Nanobody side chains against a tetratricopeptide repeat protein

The target is a tetratricopeptide repeat protein, or possibly one domain of it: MYQESLKISKELGDRSGIVRTLWQMGQIFQEKGNYKEALRCYHNASAIFYELDLPYKDLAGRLIAALKEEIGDALFDKYYEEVTADE

The starting binder is a nanobody, numbered sequentially along its chain: QVQLVQSGGGLVQAGGSLRLSCAASVRSFGLIPVGWYRQAPGKQRELVADIVGSSNTRYADSGKGRFTISRDNAKNTVYLQMNRLKPEDTAVYYCHAVDPAADESEAWGQGTQVTVSS

Computed backbone of the complex, before any changes:
């Protein structure tokens, strides 16, 4: 019981750092036009925000939506399938 | 940490227009969310508009159809174009950025007074 609580607390700290890194990488990929890897980064960051109930859940969703608007539905859906299939 | 420098604002007659600017002074905005909030005396700070990515915009009802938010990443600047201004638009306007990658994820500009006379 206590070790699970400690593990969750440690993962929260570690995962917060992972989320920041994923966010930064996603923006870099998007600036370079690598939209698939940008989507992967944002998707993974969104999952961590949701899992940990962090205040950035809405923001991640809006970035993913903005990416969809930028590249169009067809390309977005293709990349989303590829990103989620690799999980 | 993102640092935000605002410009624009001032006194304008009702029906007039103003353009507010918000520039990042130390780091590119990139695609981080940037928005405008306003606060009138004795009132809560309220969202006016924000932009996520290059084109995902959101507008408060109070300025919808009159205000336009836009982003120029080459200049690291976000703009709020305010048309058909009303006395009710009188407030201090603040730009706001959210960057989850930063140690302090939220940054606020210094504020600029907009005064709309009747």
């Amino acid at each position: 019981m206590y070790q699970e609580s400690l593990k969750i607390s440690k993962e929260l700290g570690d995962r917060s750092g992972i989320v920041r890194t994923l966010w930064q990488m996603g923006q870099i990929f998007q600036e370079k036009g690598n939209y698939k890897e940008a989507l992967r980064c944002y998707h993974n960051a969104s999952a961590i925000f949701y899992e940990l109930d962090l205040p950035y859940k809405d923001l991640a969703g809006r970035l993913i939506a903005a990416l969809k608007e930028e590249i169009g539905d067809a390309l977005f859906d293709k990349y989303y399938e590829e990103v989620t299939a690799d999980e | 940490q993102v640092q935000l420098v605002q410009s624009g604002g001032g006194l304008v007659q009702a029906g007039g227009s103003l353009r507010l600017s918000c520039a990042a002074s130390v780091r590119s905005f990139g695609l981080i969310p940037v928005g405008w909030y306003r606060q009138a005396p004795g009132k809560q700070r309220e969202l006016v508009a924000d932009i996520v990515g290059s084109s995902n915009t959101r507008y408060a009802d109070s300025g919808k159809g009159r205000f336009t938010i836009s982003r120029d990443n080459a200049k690291n600047t976000v703009y709020l174009q305010m048309n058909r201004l009303k006395p009710e638009d009188t407030a201090v306007y603040y730009c706001h950025a959210v960057d989850p990658a930063a140690d302090e994820s939220e940054a606020w500009g210094q504020g600029t007074q907009v005064t709309v006379s009747s």

All structures and binding effects here are computed predictions, not measurements.

1. N56D is predicted to bind worse than the starting sequence. In the binder's CDR2, N56 makes two kinds of hydrogen bond to target R62, one involving the backbone. Aspartate would seem to suit an arginine, but the mutant cannot be placed reliably on the target, so its contacts offer no explanation.

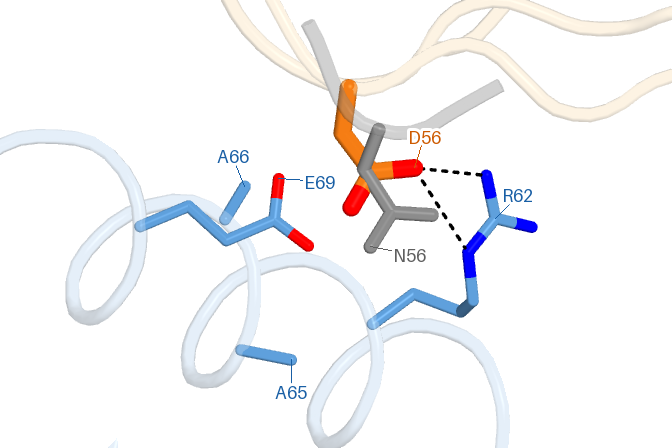
N56D beside target R62, A65, A66 and E69, with the old side chain gray, the new one orange and target residues blue. The close-ups each come from a single predicted structure, whose polar contacts are dashed; the discussion ignores those that don't recur across predictions.

2. V52T also gives worse predicted binding. Binder V52, in CDR2, rests against target R62 and L63, whereas the mutant has no dependable placement. Threonine trades a methyl for a hydroxyl, which may be poorly accommodated beside leucine.

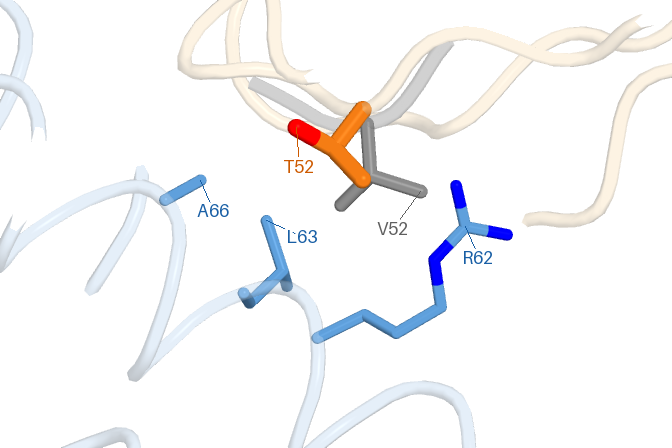
V52T overlaid on the parent pose, with target R62, L63 and A66.

3. P33L+D103E is predicted to bind better and becomes the parent sequence. In CDR1, leucine keeps proline's contact with target L59. In CDR3, D103 grazes target R20 while E103 finds no lasting partner, and binder E106 gains a hydrogen bond to target Y56. Neither swap can be credited alone.

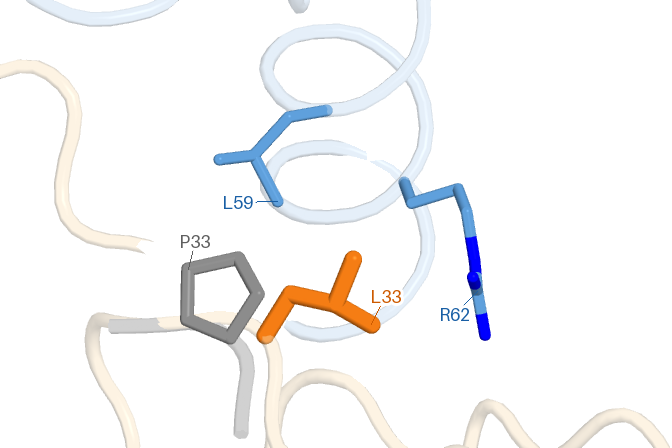
P33L with target L59 and R62.

4. With P100L, predicted binding is far better, and the swap joins the parent sequence. Proline at this CDR3 position touches target W23, F49, Y56 and L59. Leucine keeps these and also reaches A60 and L63, probably filling a hydrophobic pocket more completely. Binder S28 and D99 gain hydrogen bonds to target E31 and Q27, respectively, while binder S105 loses its bond to target Y56.

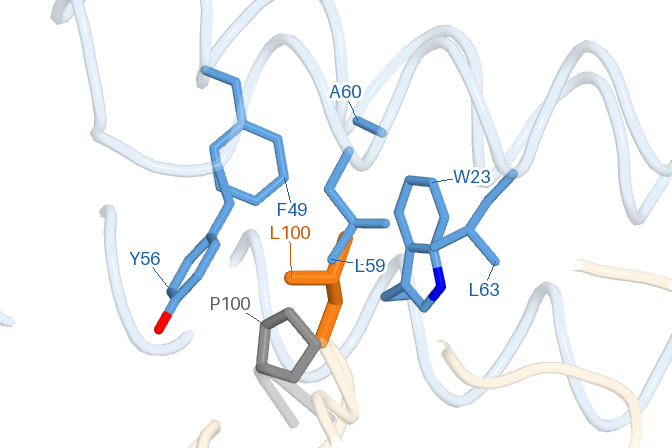
P100L among target W23, F49, Y56, L59, A60 and L63.

5. R27F+L33F, both in CDR1, is predicted to bind far worse than the parent sequence. R27 brushes target E31, but F27 has no stable contact. F33 keeps target L59 and adds R62. Although binder N56 gains a hydrogen bond to target E69, binder V52 and L100 both lose target L63, and D99 loses its bond to target Q27. The ring at 33 may wedge the surfaces apart, though its effect is not isolated.

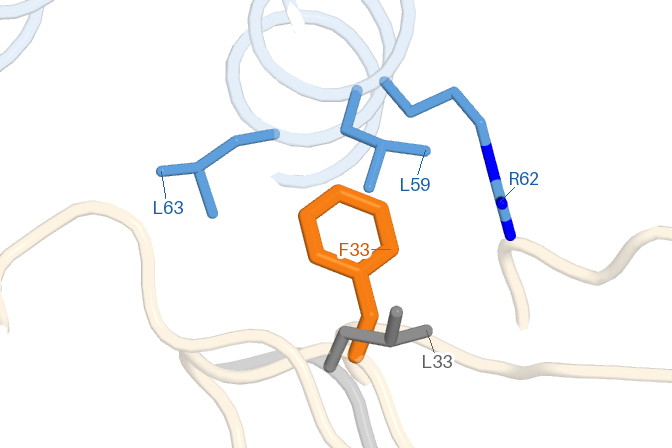
L33F with target L59, R62 and L63.

6. The prediction for V98L+L100W is far worse binding. Binder position 98 keeps target Y56 but loses L59. W100 retains target F49 and Y56, yet exchanges W23, L59, A60 and L63 for V19 and R20, and the hydrogen bonds from binder S28 and D99 disappear. Together, the larger side chains seem to overfill the site.

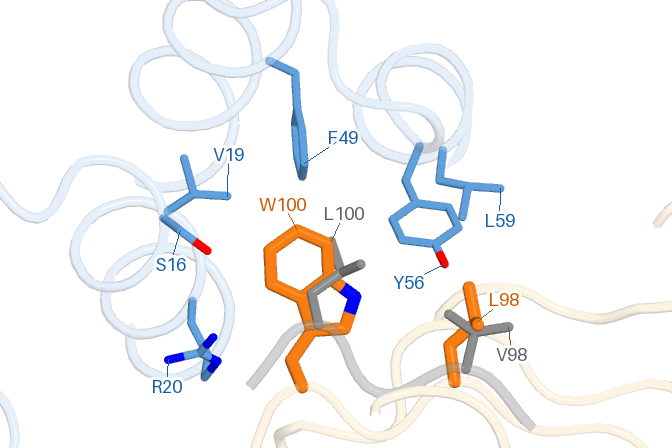
V98L+L100W with target V19, R20, F49, Y56 and L59, the parent overlaid on the mutant pose.

7. A101S+A102Y is expected to bind far worse. In CDR3, A101 lies against target W23 and Q24, and serine keeps only Q24. Position 102 merely skims target R20 either way. Binder S105 regains its hydrogen bond to target Y56, but L100 loses target A60 and L63, suggesting a less well seated loop.

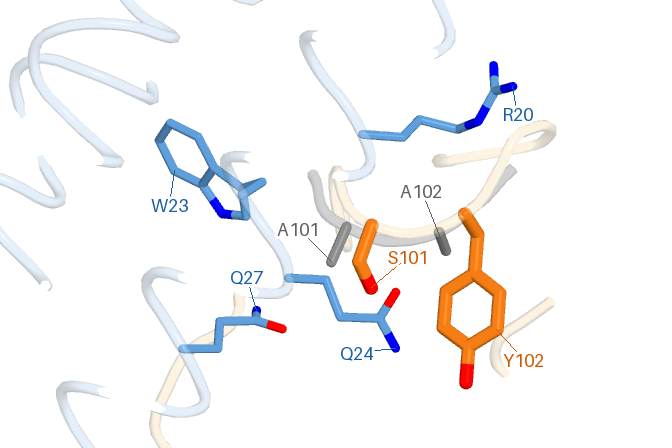
A101S+A102Y with target R20, W23, Q24 and Q27.

8. For G53D+N56Y, modelled binding is far worse. In the parent's CDR2, G53 lightly touches target A66 and N56 hydrogen-bonds to target R62. Both swaps add bulk, but the mutant's placement is too uncertain to show whether crowding is responsible.

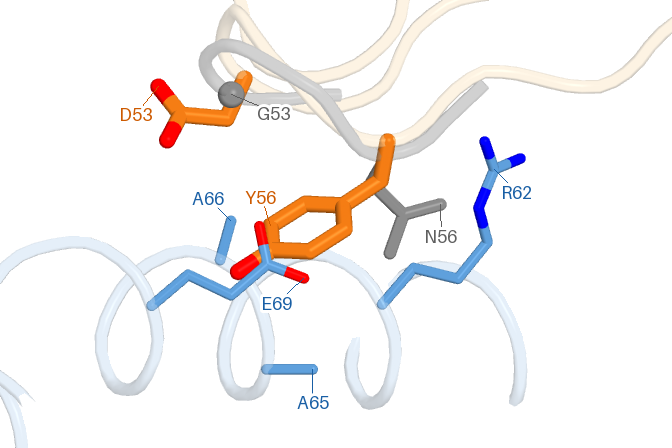
G53D+N56Y overlaid on the parent pose, with target R62, A65, A66 and E69.

9. V52A leaves predicted binding about the same, and the parent sequence keeps valine. Alanine still touches target R62 and L63. Set beside V52T, this suggests that nonpolar character matters more here than size.

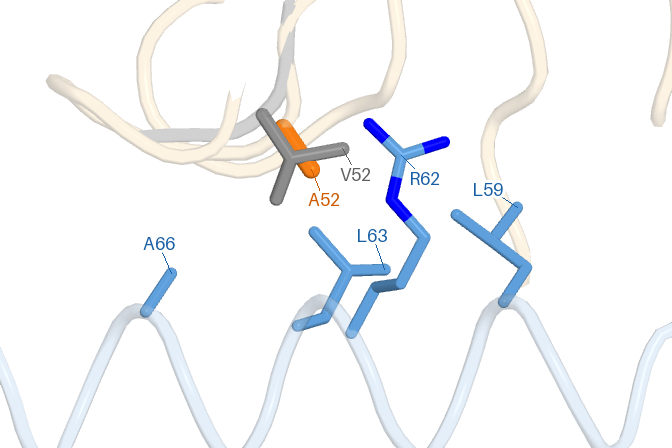
V52A with target L59, R62, L63 and A66.

10. A101S+E103D is predicted to bind far worse. Binder S101 keeps target Q24, loses W23 and hydrogen-bonds to Q27, while binder D99 loses its own bond to that glutamine. E103, which in this parent leans on target R20, gives way to an aspartate that forms a salt bridge with it. New polar contacts evidently need not add up to a gain.

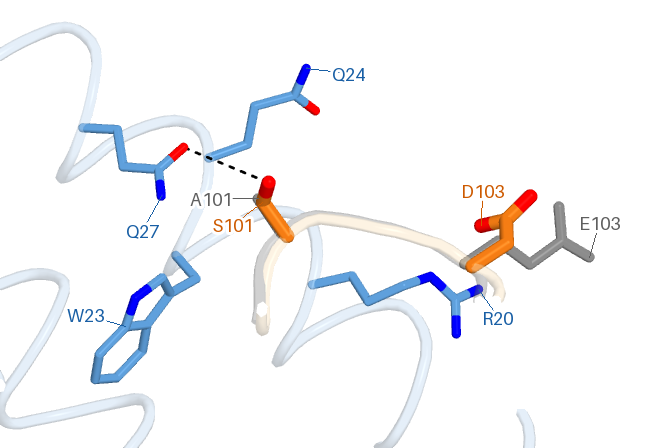
A101S+E103D with target R20, W23, Q24 and Q27.

11. On its own, A101S makes predicted binding worse. Serine preserves alanine's contacts with target W23 and Q24 and adds a hydrogen bond to Q27. That bond may not repay the cost of stripping water from the hydroxyl. The drop is smaller than in mutants 7 and 10, so their second swaps probably add harm in that setting.

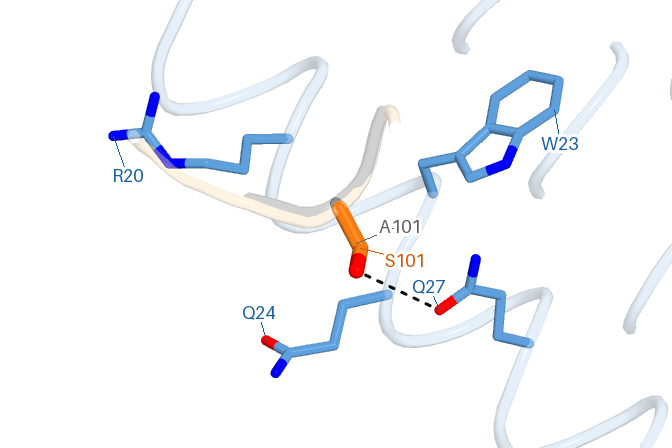
A101S with target R20, W23, Q24 and Q27.

12. A102Y+S105H is computed to bind worse. Tyrosine, like alanine, only grazes target R20. H105 keeps serine's contact with target Y56 and also reaches R20, but binder A101 loses target W23. The added bulk may nudge CDR3 out of position.

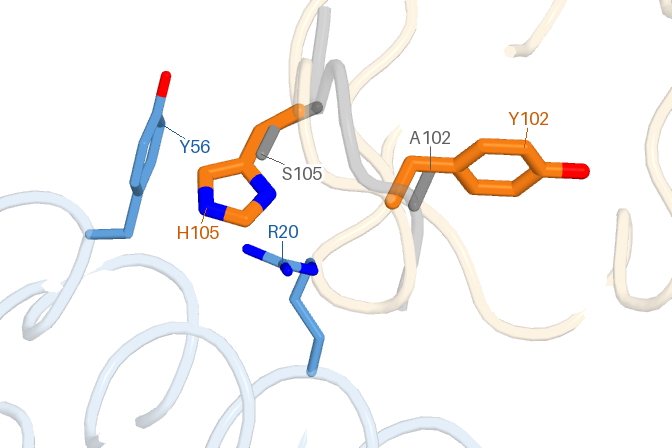
A102Y+S105H with target R20 and Y56.

13. Far worse binding is predicted for I32V+G53D. Binder I32 makes only glancing contact with target Q27 and L63, as G53 does with target A66, and the mutant yields no trustworthy pose. Mutant 8 shares G53D, which casts suspicion on replacing this flexible glycine without isolating the cause.

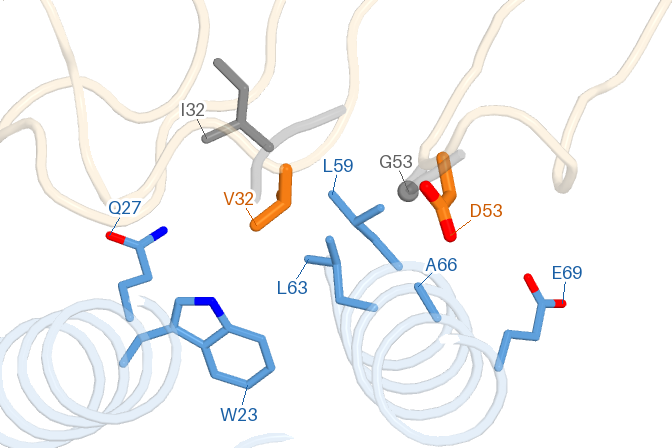
I32V+G53D overlaid on the parent pose, with target residues including Q27, L63 and A66.

14. D99Y is predicted to bind far worse. The CDR3 aspartate hydrogen-bonds to target Q27, whereas tyrosine holds no steady contact. The binder shifts: its I32 gains target W23, but its S28 loses target E31 and its L31 leaves target Q27 and Q30. The short polar side chain appears to help align both loops.

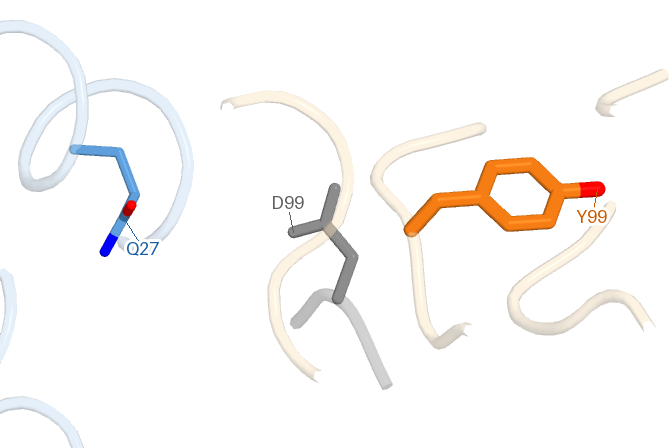
D99Y with target Q27.

15. With A101V, expected binding is far worse. Alanine sits against target W23 and Q24, but valine meets S16 and R20 in a displaced pose. CDR2 picks up contacts with target L59 and A66, while CDR1 loses those with Q30 and E31. There is probably too little room for a branched side chain.

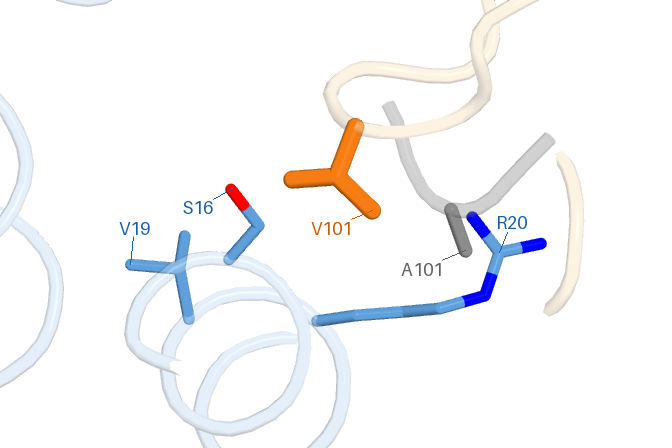
A101V with target S16, V19 and R20, the parent overlaid on the mutant pose.

16. L33Q+D50L is modelled as binding far worse. In the parent, L33 touches target L59 and D50 forms a salt bridge with target R62; the mutant has no reliable placement. One swap puts a polar group at a greasy contact and the other removes a complementary charge, so either could be responsible.

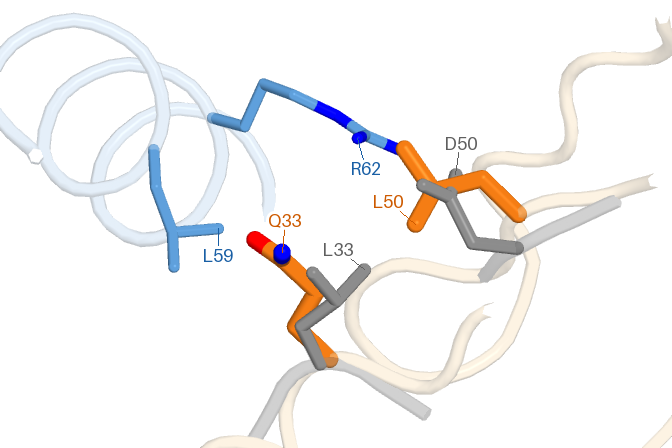
L33Q+D50L overlaid on the parent pose, with target L59 and R62.

17. Predicted binding is far worse for S28L. The CDR1 serine hydrogen-bonds to target E31, which leucine's side chain cannot do, and L28 finds no stable partner. The pose moves, bringing binder F29 onto target Q24 and I32 onto target W23 and L59, but pulling binder L31 off target Q27, Q30 and E31. The serine likely anchors this edge of the interface.

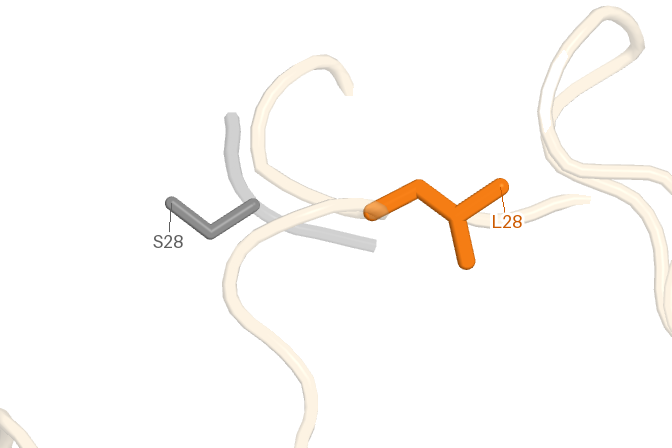
S28L with the parent overlaid on the mutant pose and no target residue near enough to draw.

18. N56D+S105P is predicted to bind better, and both swaps enter the parent sequence. Binder D56 keeps the backbone hydrogen bond to target R62 and adds a salt bridge with it. P105 rests on target Y56 as serine does, and binder E106 now packs there too. Charge pairing and a stiffer CDR3 may both help. Since N56D alone is unfavorable in mutant 1, any benefit from it would seem to depend on proline or the earlier swaps.

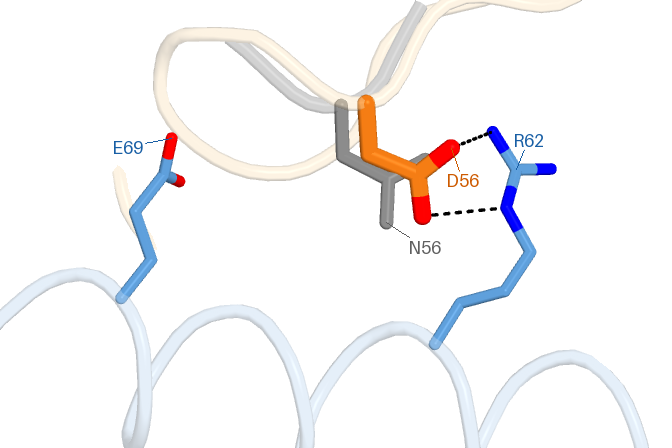
N56D with target R62 and E69.

19. D50P+R58D gives far worse predicted binding. Binder D50 pairs with target R62, and binder R58 lies against the same arginine despite their like charges. Reversing that charge looks attractive, yet neither new residue keeps a steady contact. Binder L33 loses target L59, V52 loses target L63, and D56 loses its backbone bond to R62. Proline may distort the strand, but the two swaps are not separated.

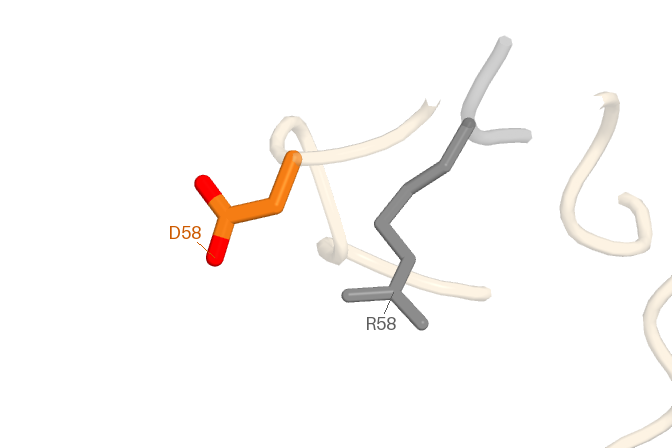
R58D with the parent overlaid on the mutant pose and no target residue near enough to draw.

The best design is mutant 18, which carries P33L+N56D+P100L+D103E+S105P. It has a confidently modelled interface and is predicted to bind far better than the start.

Its sequence is: QVQLVQSGGGLVQAGGSLRLSCAASVRSFGLILVGWYRQAPGKQRELVADIVGSSDTRYADSGKGRFTISRDNAKNTVYLQMNRLKPEDTAVYYCHAVDLAAEEPEAWGQGTQVTVSS

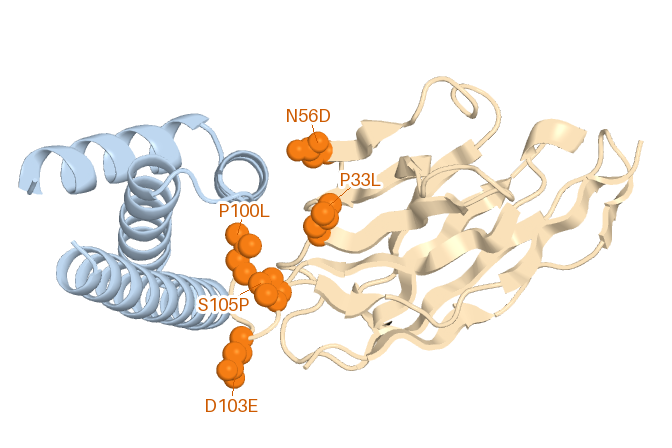
The final complex, with the target pale blue, the binder pale orange and side chains that differ from the start as orange spheres.

Against this target, the predictions most clearly favor leucine at binder position 100, in the hydrophobic pocket formed by target W23, F49, Y56, L59, A60 and L63. Around it they favor modest nonpolar side chains on the binder: leucine at 33, valine at 98, valine or alanine at 52, and alanine at 101. Binder P105 and E106 add to the cover over target Y56.

The favored polar contacts surround that core. Binder S28 and D99 supply short hydrogen-bonding side chains for target E31 and Q27, with binder L31 packed alongside. In the best design, binder D50 and D56 both pair with target R62, binder R27 pairs with target E31, and binder S54 and S55 hydrogen-bond to target E69.

The predictions disfavor hydroxyls at binder positions 52 and 101, branching at 101, and large replacements for S28 or D99. With less certainty, because the swaps come in pairs, they also argue against aromatic rings at 33, 100 or 102 and against replacing D50 or G53.